# Substitutions in an antibody Fv against a Treponema HPt protein

The target is an HPt domain-containing protein from Treponema sp.

Target sequence: MDLCETLATINVDIEEALGRFMGNKDLLVMMYKKMPDSINKNKDIIPDIQAGNIDAAIQKAHTLKGNMGNLSIKPMYEAYAKITEQLRAGDTAGATEGVNAIQDYQNKLLEILANC

Starting Fv, numbered sequentially along each chain: VH: QVQLTESGPGLVAPSQSLSITCTVSGFSETNYVDHWVRQPPGKGLEWLVVILTNGIAFYNSALKSRLSISKDNSKSQVFLKMNSLQTDDTAMYYCARASRKSYWGQGTTLTVSS VL: DIELTQSPATLSVTPGDSVSLSCRASQSVKDQLHWYQQKSHESPRLLIKYVSKLASGIPSRFSGSGSGTDFTLSINSVETEDFGMYFCQQGTGSSYTFGGGTKLEIK

Structure prediction before any mutation:
């Protein structure tokens, strides 16, 4: 299966994302391949929470929310949208739980992108 | 009803810079990308640039050195800047927002003339 | 860049005629070929995506075919509202290209 077909099996809405790029599949694939770097730069949210660096945690969660939303990676978009709202409301326990809950999906996505 | 409105200077001298603003109203979706496309008089369309929410932009390679794009989410505005204008930059300039479907503005005319 | 060449440049027809518009790519664009309509004083409107898929709200008298480098837009029984410009568009690599257009005008 090509990359887009594989991503569709993990609840990435490829048709929606292609529409945003006016049907340029190559550009969409290029953007998916940039996501491992974005994820790795923004992954350490729990350490920020534990250190009391809540503004940094919010910035990382919000960045992931935006990137995942543009590429229609629905499970991560929804997770980081909720995490962002939880952190803004002071619910650090809920945010920590949310980050832990999305890790298996996130690791699967990273594995798919590493092998393309 | 979604509306995109382009506004720009209309007439500019060669070697000057262009700044065009796209203002979006009636749009409620949170995930979208924005494009700019131009159309010289009596000719076809030429794609210029796309920008994502994270600020990553992809430019027409022939124009990349002269183009930049930015936006102000609080005003629902997208900005196109083009430097070193020449007479063949004379065109109708359109913004488009693509989400579940694509919405286009009516365009604004730029004339580059001495 | 990939060039898209449309022919004919102008096509004069009477309402009720059926027509075909050609788009040729300088190299393969696979199935990433789309068609837009632009009426006088209007912005472009997507008609057909991915060679043959009608966009939402587009009448079934429009159809598309082709592959690789040769593509056709067909209009079965042209209506008065169909007159205007038609552009093919491709998106491959990190760029987008439009054809020069075919003007569909009343005879």
């Amino acid at each position: 299966m090509d990359l887009c077909e594989t991503l569709a099996t993990i609840n990435v809405d490829i048709e929606e994302a292609l529409g945003r790029f006016m049907g340029n599949k190559d550009l969409l694939v290029m953007m998916y391949k940039k996501m491992p770097d974005s994820i790795n730069k923004n992954k350490d949210i729990i350490p920020d929470i534990q250190a009391g660096n809540i503004d940094a945690a919010i910035q990382k969660a919000h960045t992931l929310k935006g990137n995942m939303g543009n590429l229609s990676i629905k499970p991560m978009y929804e997770a980081y949208a909720k995490i962002t709202e939880q952190l803004r409301a002071g619910d650090t326990a809920g945010a920590t739980e949310g980050v832990n809950a999305i890790q298996d999906y996130q690791n699967k996505l990273l594995e798919i992108l590493a092998n393309c | 009803q979604v509306q995109l409105t382009e506004s720009g200077p209309g007439l500019v001298a060669p070697s000057q810079s262009l700044s065009i603003t796209c203002t979006v109203s009636g749009f409620s979706e949170t995930n979208y990308v924005d494009h700019w496309v131009r159309q010289p008089p009596g000719k076809g369309l030429e794609w210029l640039v796309v920008i994502l929410t994270n600020g990553i932009a992809f430019y027409n390679s022939a124009l990349k050195s002269r183009l930049s794009i930015s936006k102000d989410n609080s005003k629902s505005q997208v900005f196109l800047k083009m430097n070193s204008l020449q007479t063949d930059d004379t065109a109708m300039y359109y913004c488009a927002r693509a989400s579940r479907k694509s919405y286009w503005g009516q365009g604004t005319t730029l004339t580059v003339s001495s | 860049d990939i060039e898209l060449t449309q022919s004919p440049a102008t096509l004069s027809v009477t309402p009720g005629d059926s027509v075909s518009l050609s788009c040729r790519a300088s190299q393969s664009v696979k199935d990433q070929l789309h068609w837009y309509q632009q009426k006088s004083h209007e912005s472009p409107r997507l008609l057909i995506k991915y060679v043959s898929k009608l966009a939402s709200g587009i009448p079934s008298r429009f159809s598309g075919s082709g592959s690789g480098t040769d593509f056709t837009l067909s209009i079965n029984s042209v209506e008065t509202e169909d007159f205007g410009m038609y552009f093919c568009q491709q998106g491959t690599g990190s760029s987008y290209t439009f054809g020069g257009g075919t003007k569909l005008e009343i005879k």

Every structure and outcome here is a model's prediction, and none comes from an experiment.

## 1. VL K49A

Framework residue VL K49 forms a salt bridge with target E15. Is the K49A variant predicted to hold onto the target as well as before?

Yes, about as well. A49 makes no steady contact, while VH R100 gains a salt bridge with target E16, so the original charge pair seems dispensable. Only improvements are carried forward, and the starting Fv remains the parent sequence.

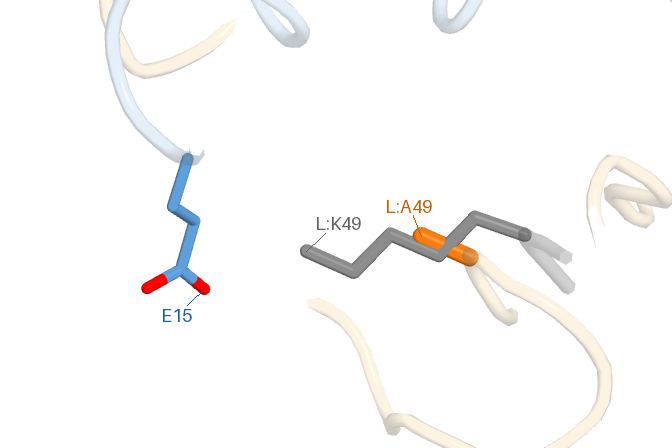
VL K49A beside target E15, with the old side chain in gray, the new one in orange and the target in blue. Here and below, any dashes link polar atoms that lie close in one sampled model; only those that persist from model to model count as bonds in the text.

## 2. VH T30F

In CDR-H1, T30 hydrogen-bonds to target Y77. Would swapping the parent sequence for the T30F variant improve predicted binding?

No, it is a lateral change. F30 lies against target H62, K65 and G66, but both it and VH N31 lose touch with Y77. The new packing probably just offsets what is lost.

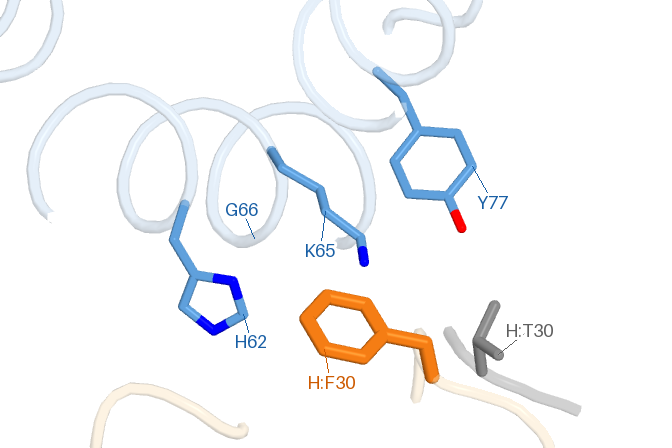
VH T30F with target H62, K65, G66 and Y77.

## 3. VL Y50L

In CDR-L2, Y50 rests against target L18 and G23. True or false: Y50L weakens predicted binding.

False; it hardly shifts. Leucine keeps the contact with L18 and gives up G23, while VL K30 gains a salt bridge with target D26. A nonpolar side chain without a ring appears sufficient here.

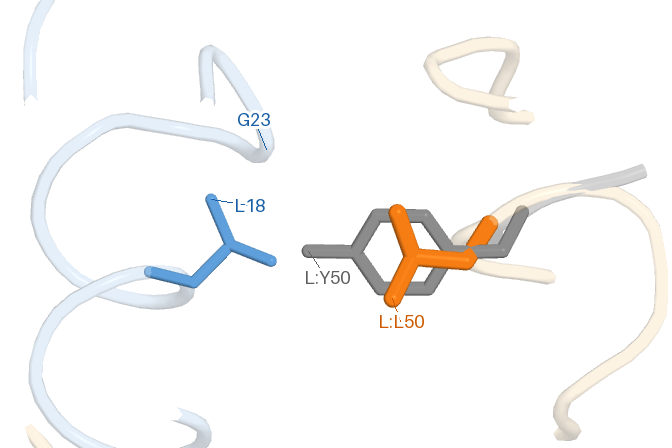
VL Y50L with target L18 and G23.

## 4. VH Y32W and VL G91I

VH Y32, in CDR-H1, grazes target R20 and N70. VL G91, in CDR-L3, just reaches target G23, N24 and K25. With Y32W and G91I together, would the modelled complex be more or less stable?

Far less stable, and neither substitution is kept. W32 still makes only light contact, whereas I91 presses against G23 and N24. Among other shifts, VH I56 loses target M31. A branched side chain replacing glycine may crowd the target loop, or tryptophan may disturb CDR-H1, but this design cannot separate the two effects.

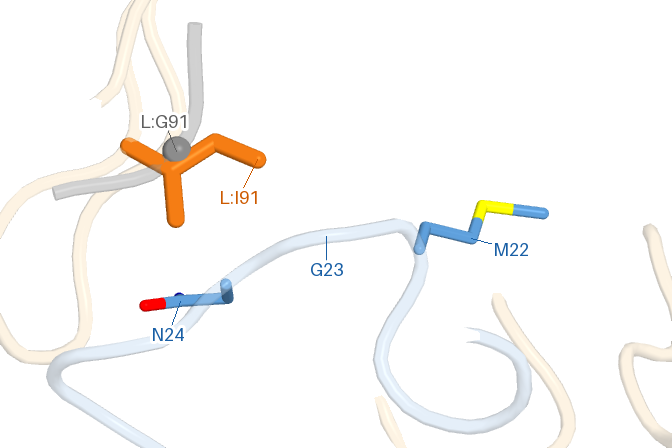
VL G91I with target M22, G23 and N24.

## 5. VH Y32H

This design changes only VH Y32, which skims target R20 and N70. Is Y32H predicted to be deleterious to binding?

No, it is neutral. Histidine skims the same residues, although a few contacts lapse elsewhere, including VL Y96 with target M22. The position seems to tolerate a smaller ring, which leaves the effect of tryptophan unsettled.

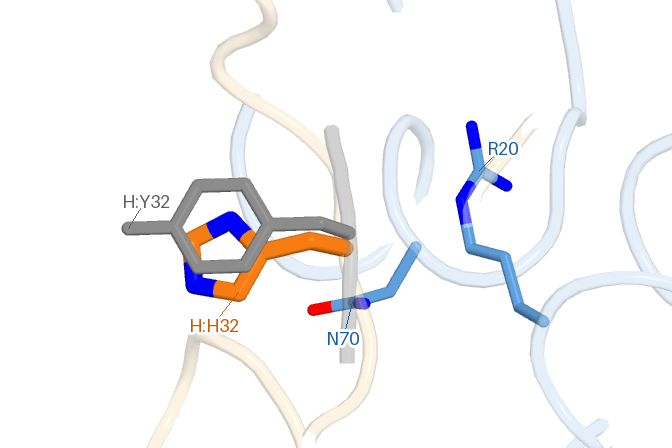
VH Y32H with target R20 and N70.

## 6. VL S94P

In CDR-L3, S94 makes faint contact with target N24 and L27. Is the S94P variant expected to hold onto the target as well as the parent sequence?

Yes, just as well. Proline settles against target M30, while the VH T53 backbone loses its hydrogen bond to target N70. The added nonpolar contact apparently brings no net benefit.

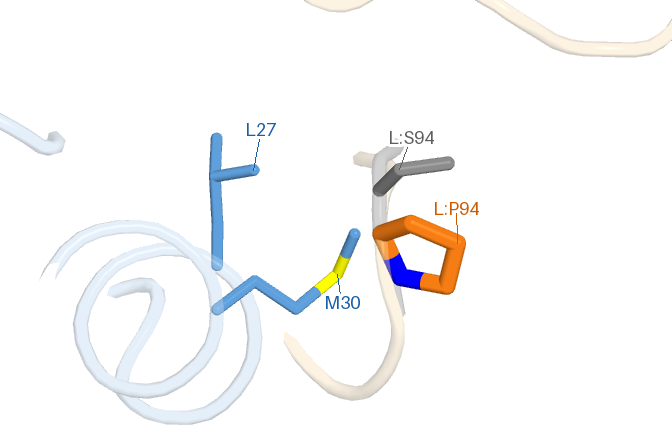
VL S94P with target L27 and M30.

## 7. VH I56S

In CDR-H2, I56 leans on target M31. Would the I56S variant be a predicted improvement on the parent sequence?

No, it is a sideways step. Serine has no lasting target contact. Elsewhere, VH R100 pairs with target E16 but also approaches the like charge of target K74. The isoleucine's contact with M31 seems to contribute little.

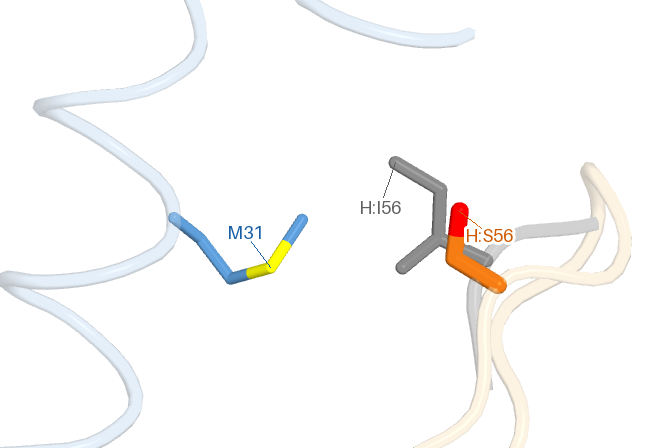
VH I56S with target M31.

## 8. VH R100T and VL T92A

VH R100, in CDR-H3, only brushes target E16, as VL T92, in CDR-L3, does target N24 and D26. True or false: R100T with T92A makes the Fv a weaker predicted binder.

False; computed binding is almost unchanged. T100 has no steady partner, and A92 stays at the fringe of N24 and D26. Both original side chains are probably peripheral.

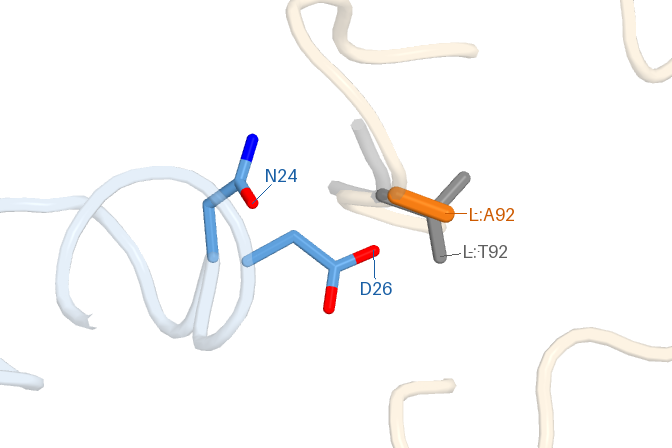
VL T92A with target N24 and D26.

## 9. VL Y96R

In CDR-L3, Y96 nestles among target F21, M22, N24 and L27 and hydrogen-bonds to the F21 backbone. If Y96R went in, would the predicted complex be more or less stable?

Less stable, so the parent sequence stands. Arginine holds none of these contacts, and the VL S95 backbone loses its hydrogen bond to N24. VH W47 and V50 pick up L27 and F21, respectively, without making up the loss. A charged group likely fits poorly in this largely nonpolar patch.

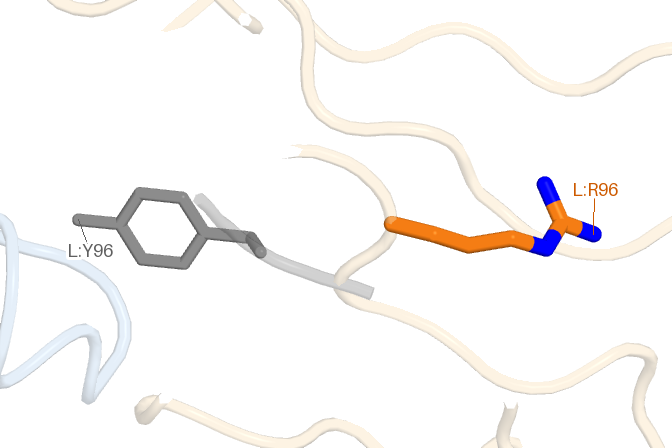
VL Y96R, with the parent binder overlaid on the new pose and no target residue near enough to draw.

## 10. VH S99D

In CDR-H3, S99 lightly touches target E16, G19 and R20. Is S99D deleterious to modelled binding?

No, it is neutral. Aspartate forms a salt bridge with R20 but sits near the negative charge of E16, and VL K49 loses its bridge to target E15. The gain and the costs plausibly cancel.

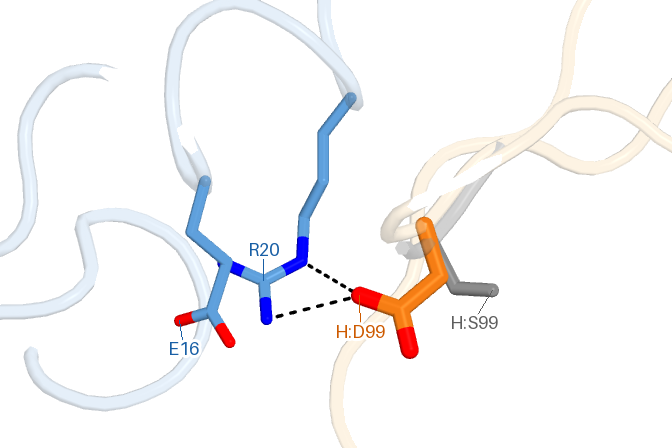
VH S99D with target E16 and R20.

## 11. VH V33W

In CDR-H1, V33 sits against target R20. In the prediction, does the V33W variant still hold on as well as before?

No, it holds on less well and is set aside. Tryptophan reaches target F21 as well as R20, but VH H35 and L52 both lose F21. The bulky ring may displace neighbours that fit comfortably around valine.

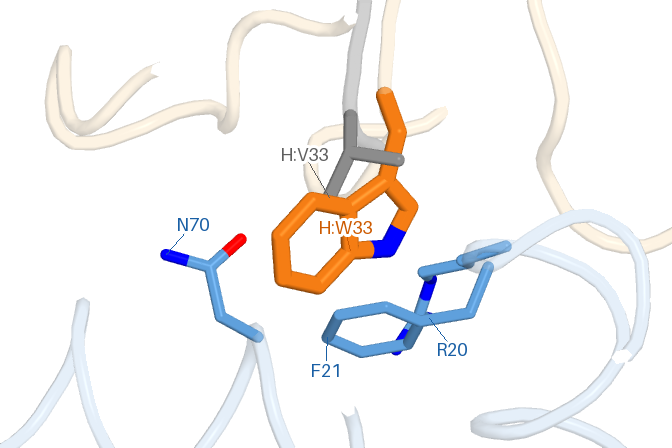
VH V33W with target R20, F21 and N70.

## 12. VL Q32N and VL S95T

In CDR-L1, Q32 lies along target K25 and hydrogen-bonds to its backbone. In CDR-L3, S95 uses its own backbone to bond to target N24. Would adopting Q32N and S95T improve predicted binding?

No, the change is lateral. The shorter N32 loses the hydrogen bond and only grazes target G23 and K25, suggesting that this bond matters little. T95 keeps the link to N24, as one might expect of a backbone interaction.

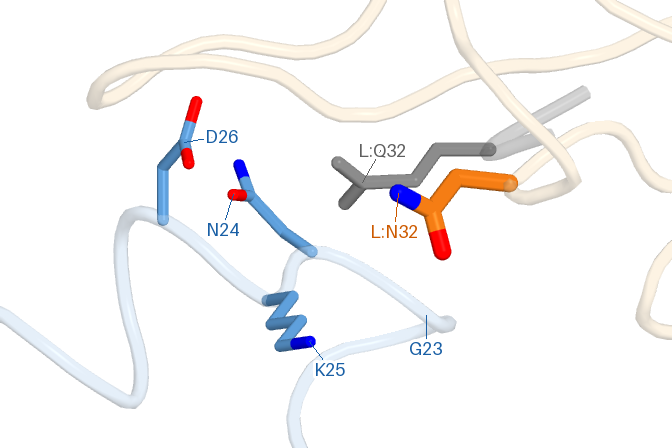
VL Q32N with target G23, N24, K25 and D26.

## 13. VL Q32I

Here VL Q32, with its packing and hydrogen bond to target K25, is replaced alone. True or false: Q32I is predicted to weaken binding.

False; it makes little difference. The isoleucine side chain cannot hydrogen-bond but still lies against K25, a further sign that the bond is optional.

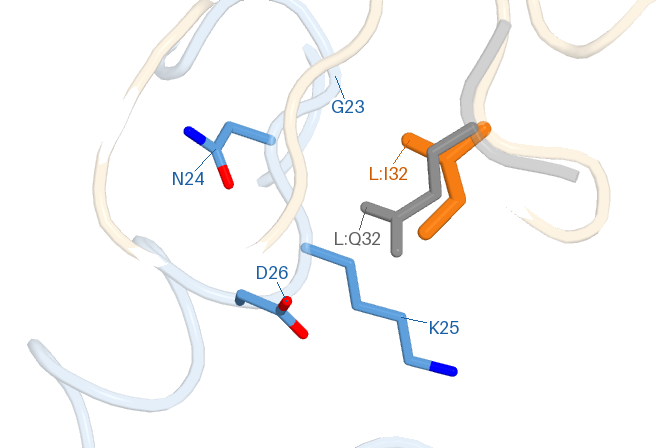
VL Q32I with target G23, N24, K25 and D26.

## 14. VH I56G

I56G removes the CDR-H2 side chain that meets target M31. Would the computed complex be more or less stable?

About equally stable. Glycine makes no steady contact, and VH W104 loses target M22, while VH V33 gains target F21 and VL K53 pairs with target E15. As with serine, the interface seems able to do without bulk at VH 56.

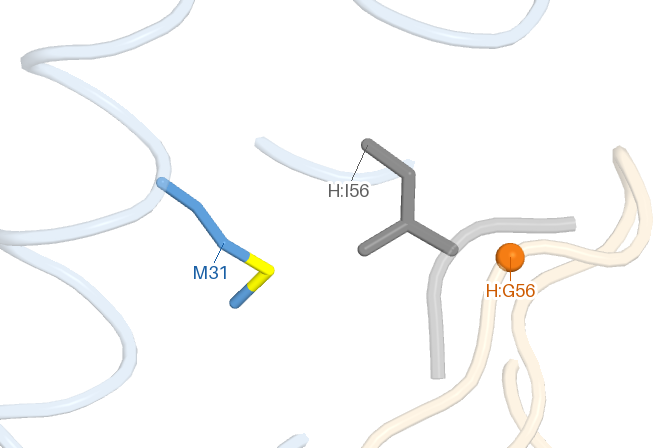
VH I56G with target M31.

## 15. VL Y96I

VL Y96 contacts target F21, M22, N24 and L27, with a hydrogen bond to the F21 backbone. Is Y96I expected to be deleterious to binding?

No; it is predicted to be advantageous, and this design becomes the parent sequence. Isoleucine gives up F21 but retains M22, N24 and L27. VL G91 gains a backbone-to-backbone hydrogen bond with target K25, and VL K53 a salt bridge with target E15.

A compact nonpolar side chain may let CDR-L3 settle against the target loop. The G91 bond also appears with arginine at 96, so keeping the packing probably matters too.

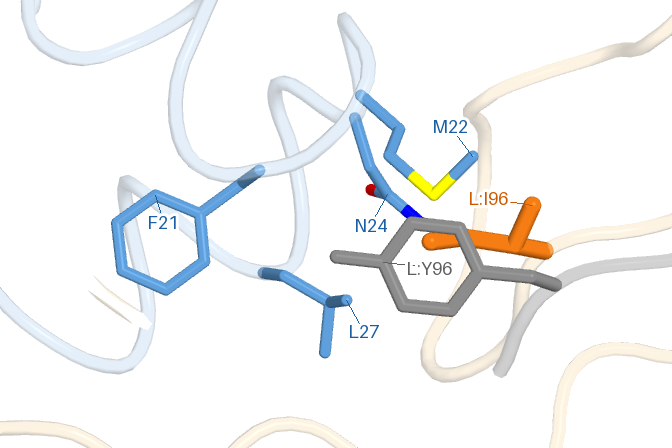
VL Y96I with target F21, M22, N24 and L27.

## 16. VH L52D

In CDR-H2, L52 fits against target F21, M31 and N70. With L52D added, is the Fv predicted to hold on as well as before?

Yes, and even better, so L52D joins VL Y96I in the parent sequence. Aspartate only skirts target M31, N67 and N70. VH V33 gains F21 and VH I56 gains target K34, while VH N31 loses target Y77 and the VH T53 backbone loses its bond to N70.

A small polar residue may suit the nearby asparagines, but the contacts do not clearly explain the gain.

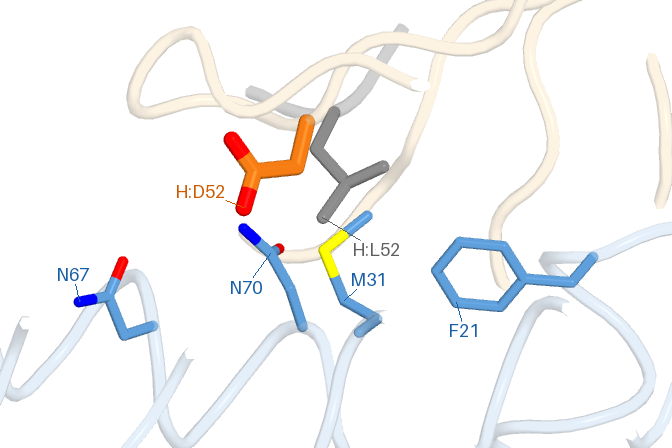
VH L52D with target F21, M31, N67 and N70.

## 17. VH T53S and VH A98M

In CDR-H2, T53 hydrogen-bonds to target N70, and in CDR-H3, A98 touches target R20. Would replacing the parent sequence with the variant carrying T53S and A98M improve predicted binding?

Yes, it is an improvement, and both substitutions are kept. Serine preserves the bond to N70, while methionine contacts R20 and extends to target M22. That added nonpolar contact is a plausible cause, although neither substitution is tested alone.

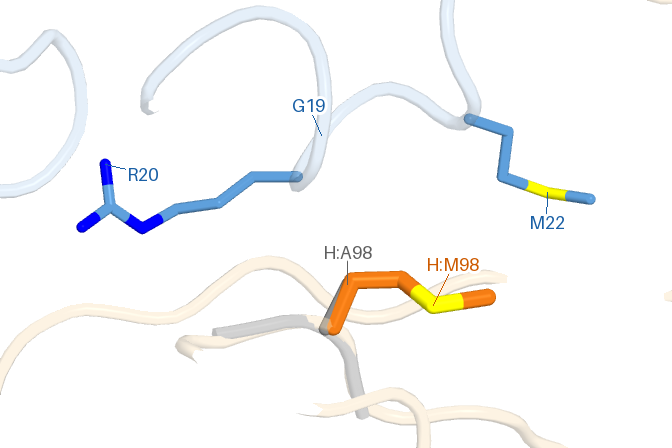
VH A98M with target G19, R20 and M22.

## What the predictions favor

Design 17 is the best overall, with far better predicted binding than the starting Fv. It carries VH L52D, T53S and A98M, together with VL Y96I.

Final sequence: VH: QVQLTESGPGLVAPSQSLSITCTVSGFSETNYVDHWVRQPPGKGLEWLVVIDSNGIAFYNSALKSRLSISKDNSKSQVFLKMNSLQTDDTAMYYCARMSRKSYWGQGTTLTVSS VL: DIELTQSPATLSVTPGDSVSLSCRASQSVKDQLHWYQQKSHESPRLLIKYVSKLASGIPSRFSGSGSGTDFTLSINSVETEDFGMYFCQQGTGSSITFGGGTKLEIK

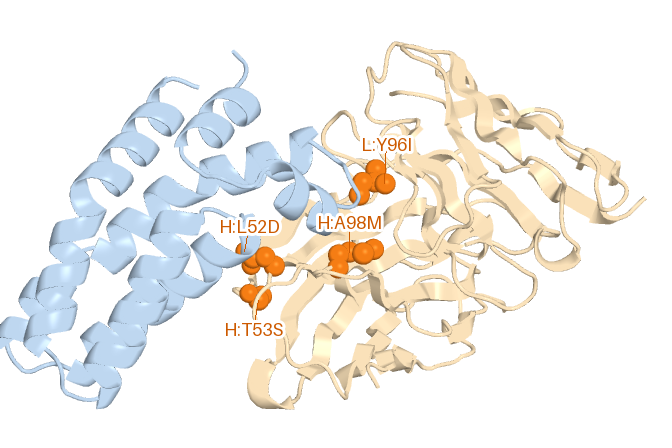
The whole final complex, with the target in pale blue, the binder in pale orange and the side chains that differ from the start as orange spheres.

The modelled interface centres on the target stretch from R20 to L27. Around it, the predictions favor nonpolar side chains that fit without crowding: isoleucine at VL 96, valine over tryptophan at VH 33, and methionine at VH 98, at least alongside VH S53. VH H35 and VL H34, Q89 and G91 hydrogen-bond to the backbone of this stretch, while the VH F58 ring covers target L27, M30, M31 and K34.

Near target N70, the favored design has small polar residues: aspartate at VH 52 and a hydroxyl side chain at VH 53. VH 30 and 56 and VL 32, 49 and 50 tolerate the substitutions tried, and adding or removing a peripheral salt bridge changes little.

The predictions argue against arginine at VL 96, a large ring at VH 33, and added bulk at VH 32 and VL 91 together.